Engineering a nanobody against an antibiotic biosynthesis monooxygenase

The target is an antibiotic biosynthesis monooxygenase from Flavobacteriales.

Target sequence: MLDALIVRVVRLTFSPDKVAAFDALYGRFESRIQAQPGCRMVRAMKVSDHPCQRATLSFWETQEDLDTYRKSALFAEVWPAAKALFAAPPEAQSYELNGDVPGAIFGA

Starting nanobody, numbered sequentially like the target: QVQLVESGGSLVQPGGSLRLSCAASGRSFSDYDMGWFRQAPGKEREFVAAISSFRGTTNYADSAKGRFTLSRDNTKNTVYLQMNSLKPDDTAVYYCAADLEGFRDRRSSDYDYWGQGTQVTVSS

Modelled complex:
Amino acid sequence: MLDALIVRVVRLTFSPDKVAAFDALYGRFESRIQAQPGCRMVRAMKVSDHPCQRATLSFWETQEDLDTYRKSALFAEVWPAAKALFAAPPEAQSYELNGDVPGAIFGA
Amino acid sequence: QVQLVESGGSLVQPGGSLRLSCAASGRSFSDYDMGWFRQAPGKEREFVAAISSFRGTTNYADSAKGRFTLSRDNTKNTVYLQMNSLKPDDTAVYYCAADLEGFRDRRSSDYDYWGQGTQVTVSS
Repeated sequence: MLDALIVRVVRLTFSPDKVAAFDALYGRFESRIQAQPGCRMVRAMKVSDHPCQRATLSFWETQEDLDTYRKSALFAEVWPAAKALFAAPPEAQSYELNGDVPGAIFGA
Repeated sequence: QVQLVESGGSLVQPGGSLRLSCAASGRSFSDYDMGWFRQAPGKEREFVAAISSFRGTTNYADSAKGRFTLSRDNTKNTVYLQMNSLKPDDTAVYYCAADLEGFRDRRSSDYDYWGQGTQVTVSS
């Protein structure tokens, strides 16, 4: 009945010589991902005490919006470029957020 | 975006062998994880085998281990499933699937691109 926001966490592992390339790649694509229909926010995160690991955190208005992004030409451009840098298979999980998130968080 | 066409399904006797092929067209075949699933009448589609675009690592369902071998040829944009020691329980439509993301889960929901399927029948 209620449409919960979808939170998607993707966890990535790099060799030491590839992680900076990922940071640069992500920086080139962040605003275009943020502009996808239904995307409320996307951020890359460093993993505490694991300097060669990153995660991305994204919020989507619906599962359909996330699925549409995952099948988009933009994703087909950015994801293979990221995969070329991985040292291990990526991991991901989606969650249905319990409750609303204040809009100021996404606008801040 | 990738289109997949399976071939090689046929009728074989128990104990026989069969090689399935999945030809891919479209962009960047080498970037995709490739998998085989199967669906017997009245059953849910089930995982058979997958080969990762990352280092070519293969994974097999317990029912396939030791009997089936998955390989890929990036120069021909094709994956092959060699099936040996076939049993009547292997009778199903076999589907090729492709996944750009490459996560470790082997669920059918993780694959976005599917072929039309090829029938394998194992019967005396």

All structures and binding effects here are computed rather than measured, and the predictions may be mistaken.

1. R55K, in CDR2, leaves predicted binding about unchanged. The binder's R55 only grazes target A87, so it probably has little to lose from a replacement that keeps its charge. The mutant cannot be placed reliably on the target, and the starting design remains the baseline.

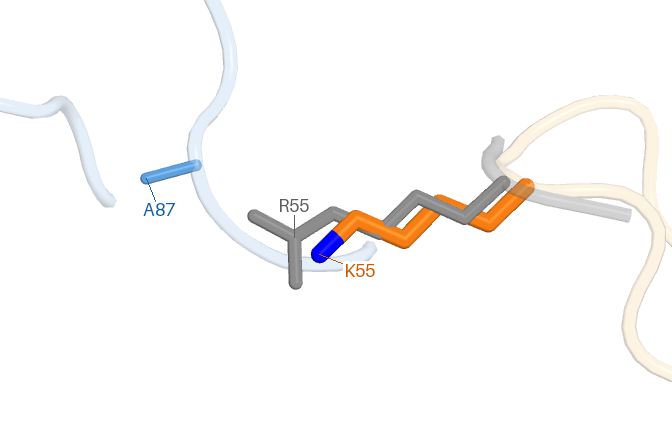
R55K near target A87, with the old side chain gray, the new one orange and target residues blue. Only one of the repeated predictions is pictured each time, with dashes for its possible hydrogen bonds; only those that persist from model to model count as bonds in the text.

2. L100E, in CDR3, comes out behind in the prediction. The leucine rests against the target's helical F75 and A76, while its backbone hydrogen-bonds to W79 and K83. The mutant's pose is uncertain, but a carboxylate would plausibly pay to shed water against this nonpolar patch.

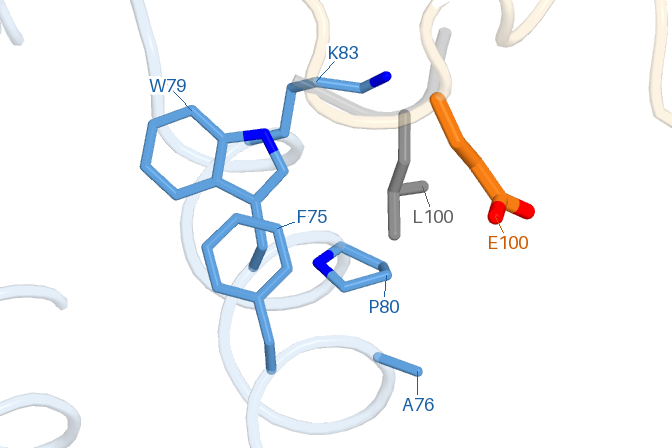
L100E with target F75, A76, W79, P80 and K83.

3. E101S, also in CDR3, is predicted to destabilize the complex. The glutamate forms salt bridges with target R8 and R70, lies against R70, F75 and W79, and hydrogen-bonds to W79 through its backbone. No dependable pose emerges for serine, which presumably lacks the reach and charge to engage the arginines.

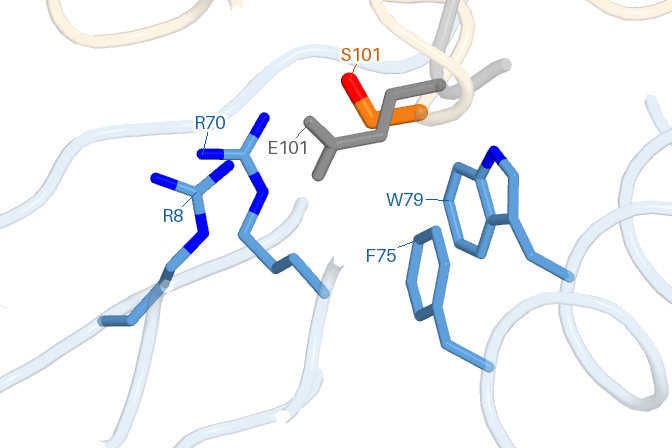
E101S with target R8, R70, F75 and W79.

4. With F54V in CDR2, predicted binding is essentially the same. Phenylalanine covers the target loop from F86 to P89, whereas the smaller valine leans on K83. The ring therefore seems dispensable here, although without a gain the baseline keeps it.

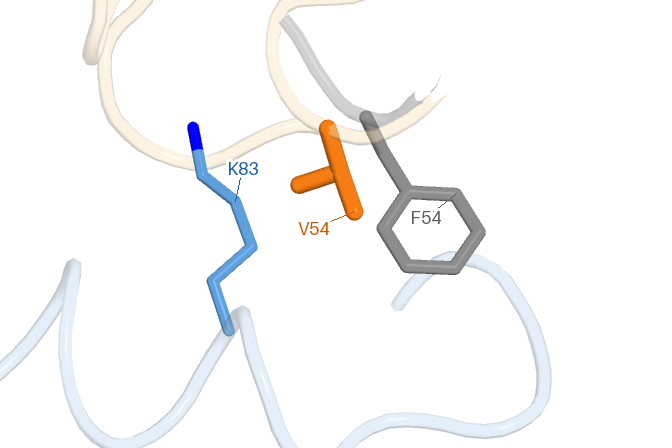
F54V with target K83, the old binder laid onto the new pose.

5. For E101F, the predicted effect is negative. A ring might suit target F75 and W79, but it cannot reproduce the glutamate's salt bridges to R8 and R70. Although the pose is unresolved, the setbacks with both small and large neutral residues suggest that charge matters.

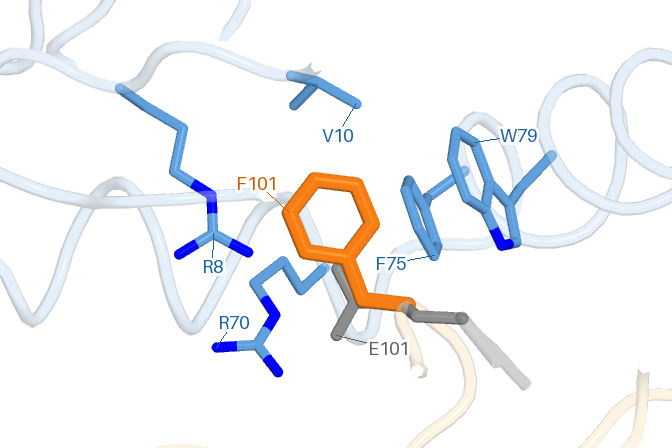
E101F with target R8, V10, R70, F75 and W79.

6. The CDR3 mutant L100K/G102W has reduced predicted binding. Lysine brings charge to the leucine's site on target F75 and A76, and tryptophan adds bulk where glycine only brushes P89 and P90. With no trustworthy pose, either replacement could be responsible.

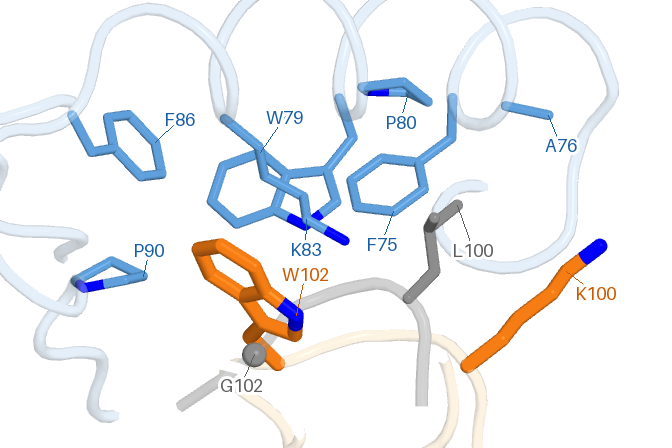
L100K/G102W with target F75, A76, W79, P80, K83, F86 and P90.

7. S53E/L100Y falls behind the baseline in the prediction. In CDR2, it replaces the serine that hydrogen-bonds to target K83, and in CDR3 it puts a larger ring where leucine meets F75 and A76. Glutamate could in principle pair with K83, but the pose is too uncertain to tell, and the two effects cannot be separated.

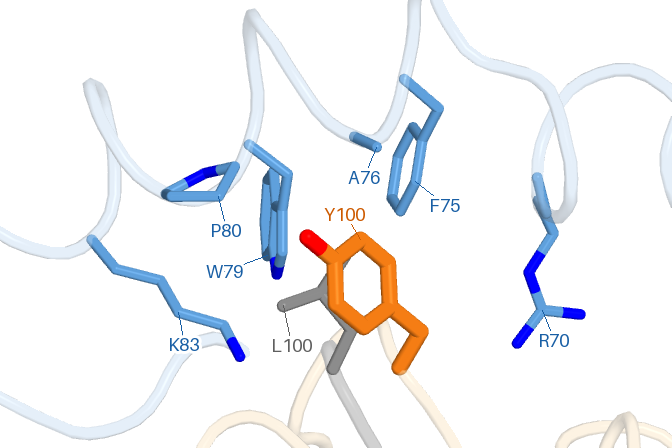
L100Y with target R70, F75, A76, W79, P80 and K83.

8. F103G, in CDR3, comes out ahead in the prediction. Phenylalanine lies against target W79, P90, E91 and A92, while glycine makes only glancing contact with P90. Elsewhere, the binder's D99 gains a salt bridge to target R70 and D110 a backbone hydrogen bond to it, although binder D112 now approaches the similarly charged target D67. Removing the ring may let the loop settle better around R70. This mutant becomes the baseline.

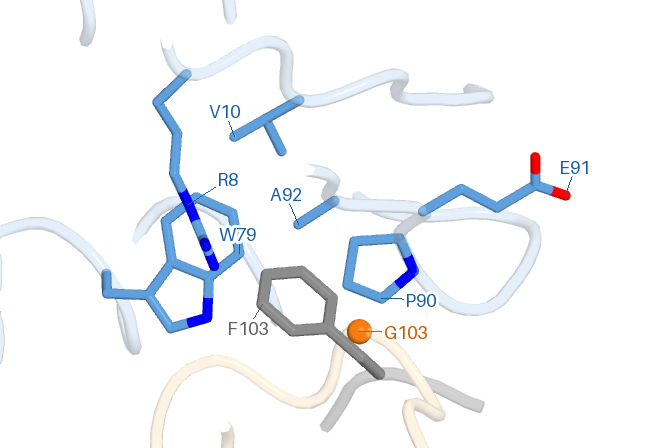
F103G with target R8, V10, W79, P90, E91 and A92.

9. F54Y is predicted to destabilize the complex. Tyrosine keeps the packing on target A87, A88 and P89 and adds a hydrogen bond to the A87 backbone, but loses contact with F86. Since valine also leaves F86 without an evident penalty on the earlier baseline, the contacts do not readily explain the decline.

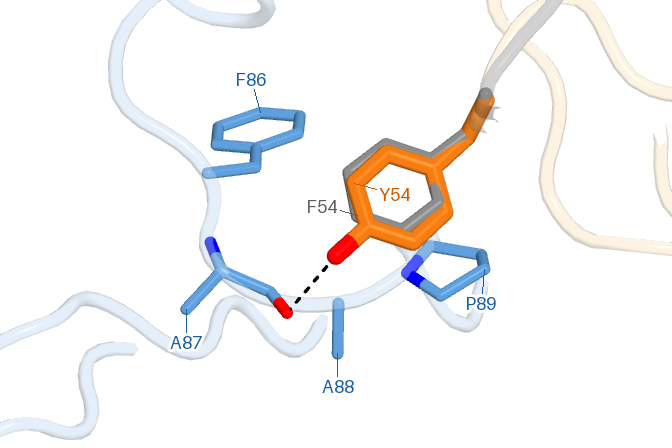
F54Y with target F86, A87, A88 and P89.

10. With S53Y, predicted binding is improved. The serine's hydrogen bond to target K83 gives way to tyrosine packing on K83 and P90, and the binder's L100 loses its backbone hydrogen bond to W79. A broad ring against the lysine's hydrocarbon stem and the proline apparently outweighs these losses. S53Y joins F103G in the baseline.

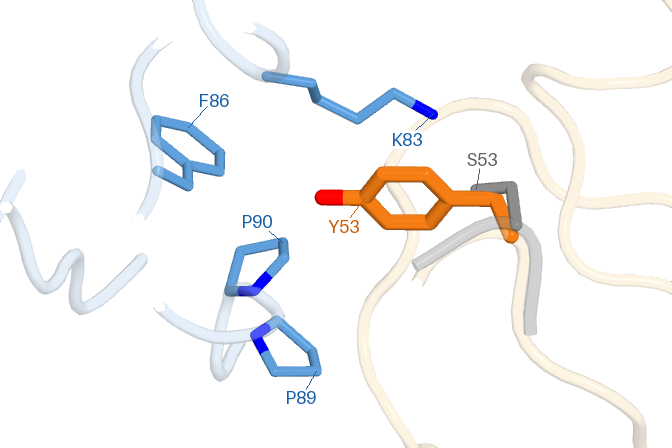
S53Y with target K83, F86, P89 and P90.

11. The predicted effect of L100F is strongly negative. Phenylalanine keeps target F75 and the backbone bond to K83, but trades A76 for W79 and P80. The binder's G103 gains a backbone hydrogen bond with A92, and D112 leaves the unfavorable neighborhood of D67, yet E101 and D112 stop packing on target R70. The ring may shift CDR3 out of its preferred seat.

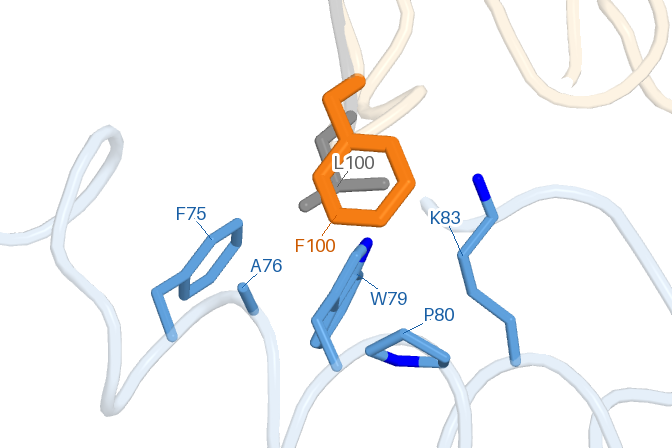
L100F with target F75, A76, W79, P80 and K83.

12. D99N/R104N, both in CDR3, is predicted to stabilize the complex. Position 99 gives up its salt bridge and now just skims target R70. At 104, an arginine that scarcely reaches P89 and P90 becomes an asparagine that packs on the E91–A92 strand and hydrogen-bonds to the A92 backbone. The binder's R107 also gains a hydrogen bond to Q93. The strand contacts are a plausible source of the gain, but neither replacement is tested alone. Both enter the baseline.

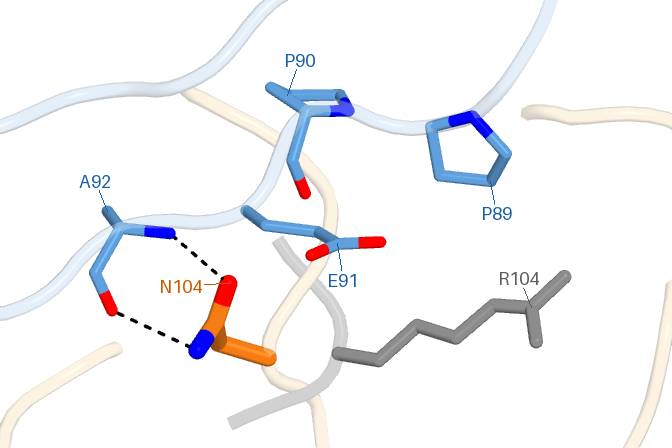
R104N with target P89, P90, E91 and A92.

13. D110I, in CDR3, comes out far behind in the prediction. The backbone hydrogen bond to target R70 survives, but binder E101 stops packing on R70, and N104 loses its packing on E91 and its bond to A92. These indirect losses suggest that aspartate supports the loop's shape in a way that the branched, nonpolar isoleucine cannot.

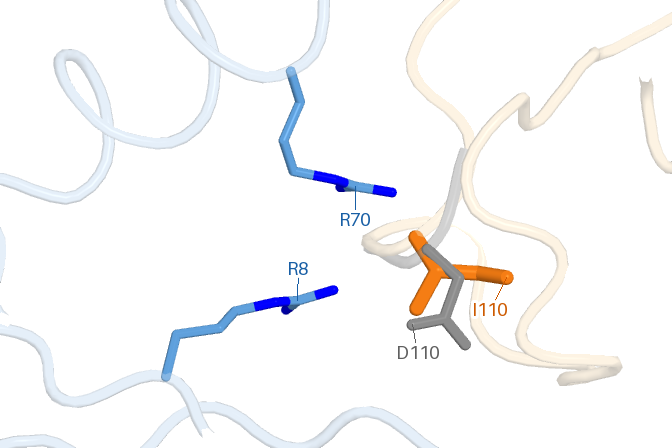
D110I with target R8 and R70.

14. N104K reduces predicted binding. Lysine only brushes target P90, A92 and Q93, giving up the asparagine's close fit and hydrogen bond, and binder R107 loses its bonds to Q93 and the A92 backbone. As with the original arginine, a long, positive side chain seems to sit less well on this strand than a short amide.

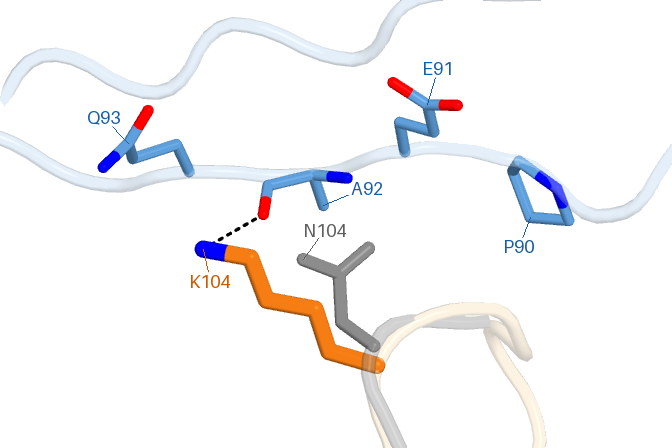
N104K with target P90, E91, A92 and Q93.

15. D31G/R107T is predicted to destabilize the complex severely. In CDR1, D31 packs on target P80 and bonds to K83 through its backbone, while R107 in CDR3 hydrogen-bonds to A92 and Q93. Shortening both could loosen separate parts of the interface, but the mutant has no credible pose and the loss cannot be assigned to either.

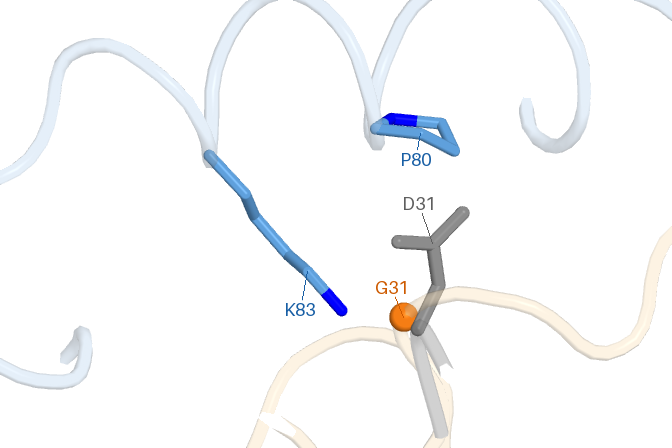
D31G with target P80 and K83, the mutant laid onto the baseline's pose.

16. With L100I, predicted binding is greatly reduced. Isoleucine retains target F75 and the backbone bond to K83 but loses A76. The binder's R107 moves near the positive target R8, while D112 gains a backbone bond to K71 and moves away from D67. That even an isomer fares so poorly suggests a site sensitive to shape as well as polarity.

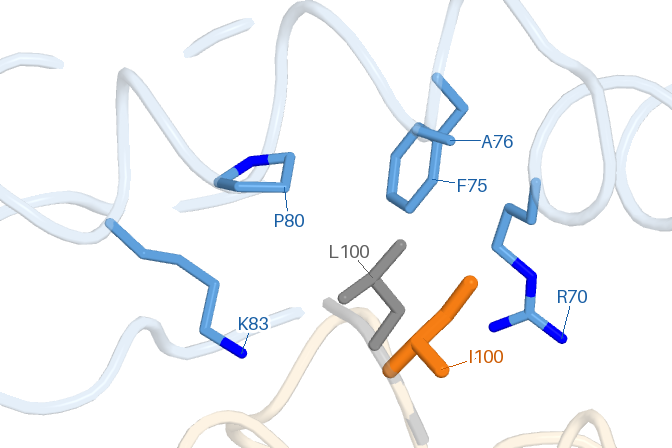
L100I with target R70, F75, A76, P80 and K83.

17. For D110Q/Y113D, both in CDR3, the predicted effect is large and negative. Glutamine keeps the backbone bond to target R70 and adds a hydrogen bond to R8, but the aspartate at 113 finds no lasting contact where tyrosine packs on K71. Binder E101 loses its packing on R70, and N104 its contact with E91 and bond to A92. The resemblance to D110I points toward position 110, although Y113D may contribute too.

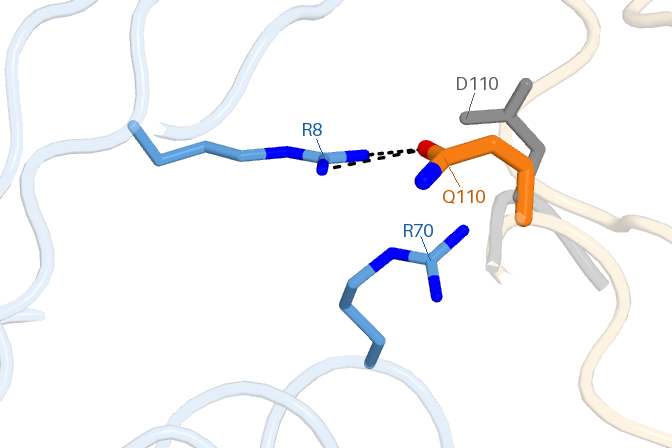
D110Q with target R8 and R70.

The best design is mutant 12, which carries S53Y/D99N/F103G/R104N. It comes out far ahead of the start in the prediction, and its interface is modelled with confidence.

Final sequence: QVQLVESGGSLVQPGGSLRLSCAASGRSFSDYDMGWFRQAPGKEREFVAAISYFRGTTNYADSAKGRFTLSRDNTKNTVYLQMNSLKPDDTAVYYCAANLEGGNDRRSSDYDYWGQGTQVTVSS

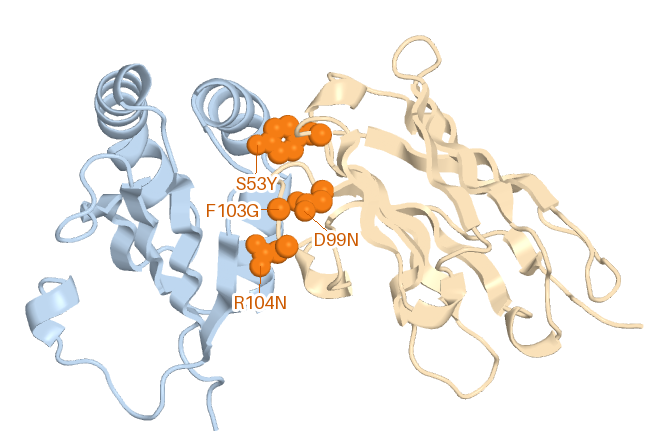
The final complex, with the target pale blue, the binder pale orange and side chains that differ from the start as orange spheres.

The predictions favor a binder whose CDR3 spans the target's helices and the E91–Q93 strand. On the helical side, they favor glutamate at binder position 101 to pair with target R8 and R70, and leucine at 100 to fit F75 and A76. Charged, aromatic and beta-branched alternatives at 100 all fall behind, some as part of double mutants. Binder D112 also pairs with R70, and Y113 and D31 rest on K71 and P80, though none is tested alone.

Toward the strand, the predictions favor glycine at 103, a short amide at 104 to meet the A92 backbone, and a retained R107, with aspartate at 110 apparently supporting the loop. In CDR2, they favor tyrosine at 53 against target K83 and P90, while 54 accepts phenylalanine or valine more readily than tyrosine. The changes to avoid are those that remove the charge at 101, alter the shape at 100, put a long positive residue at 104 or replace D110, even when they offer a new hydrogen bond.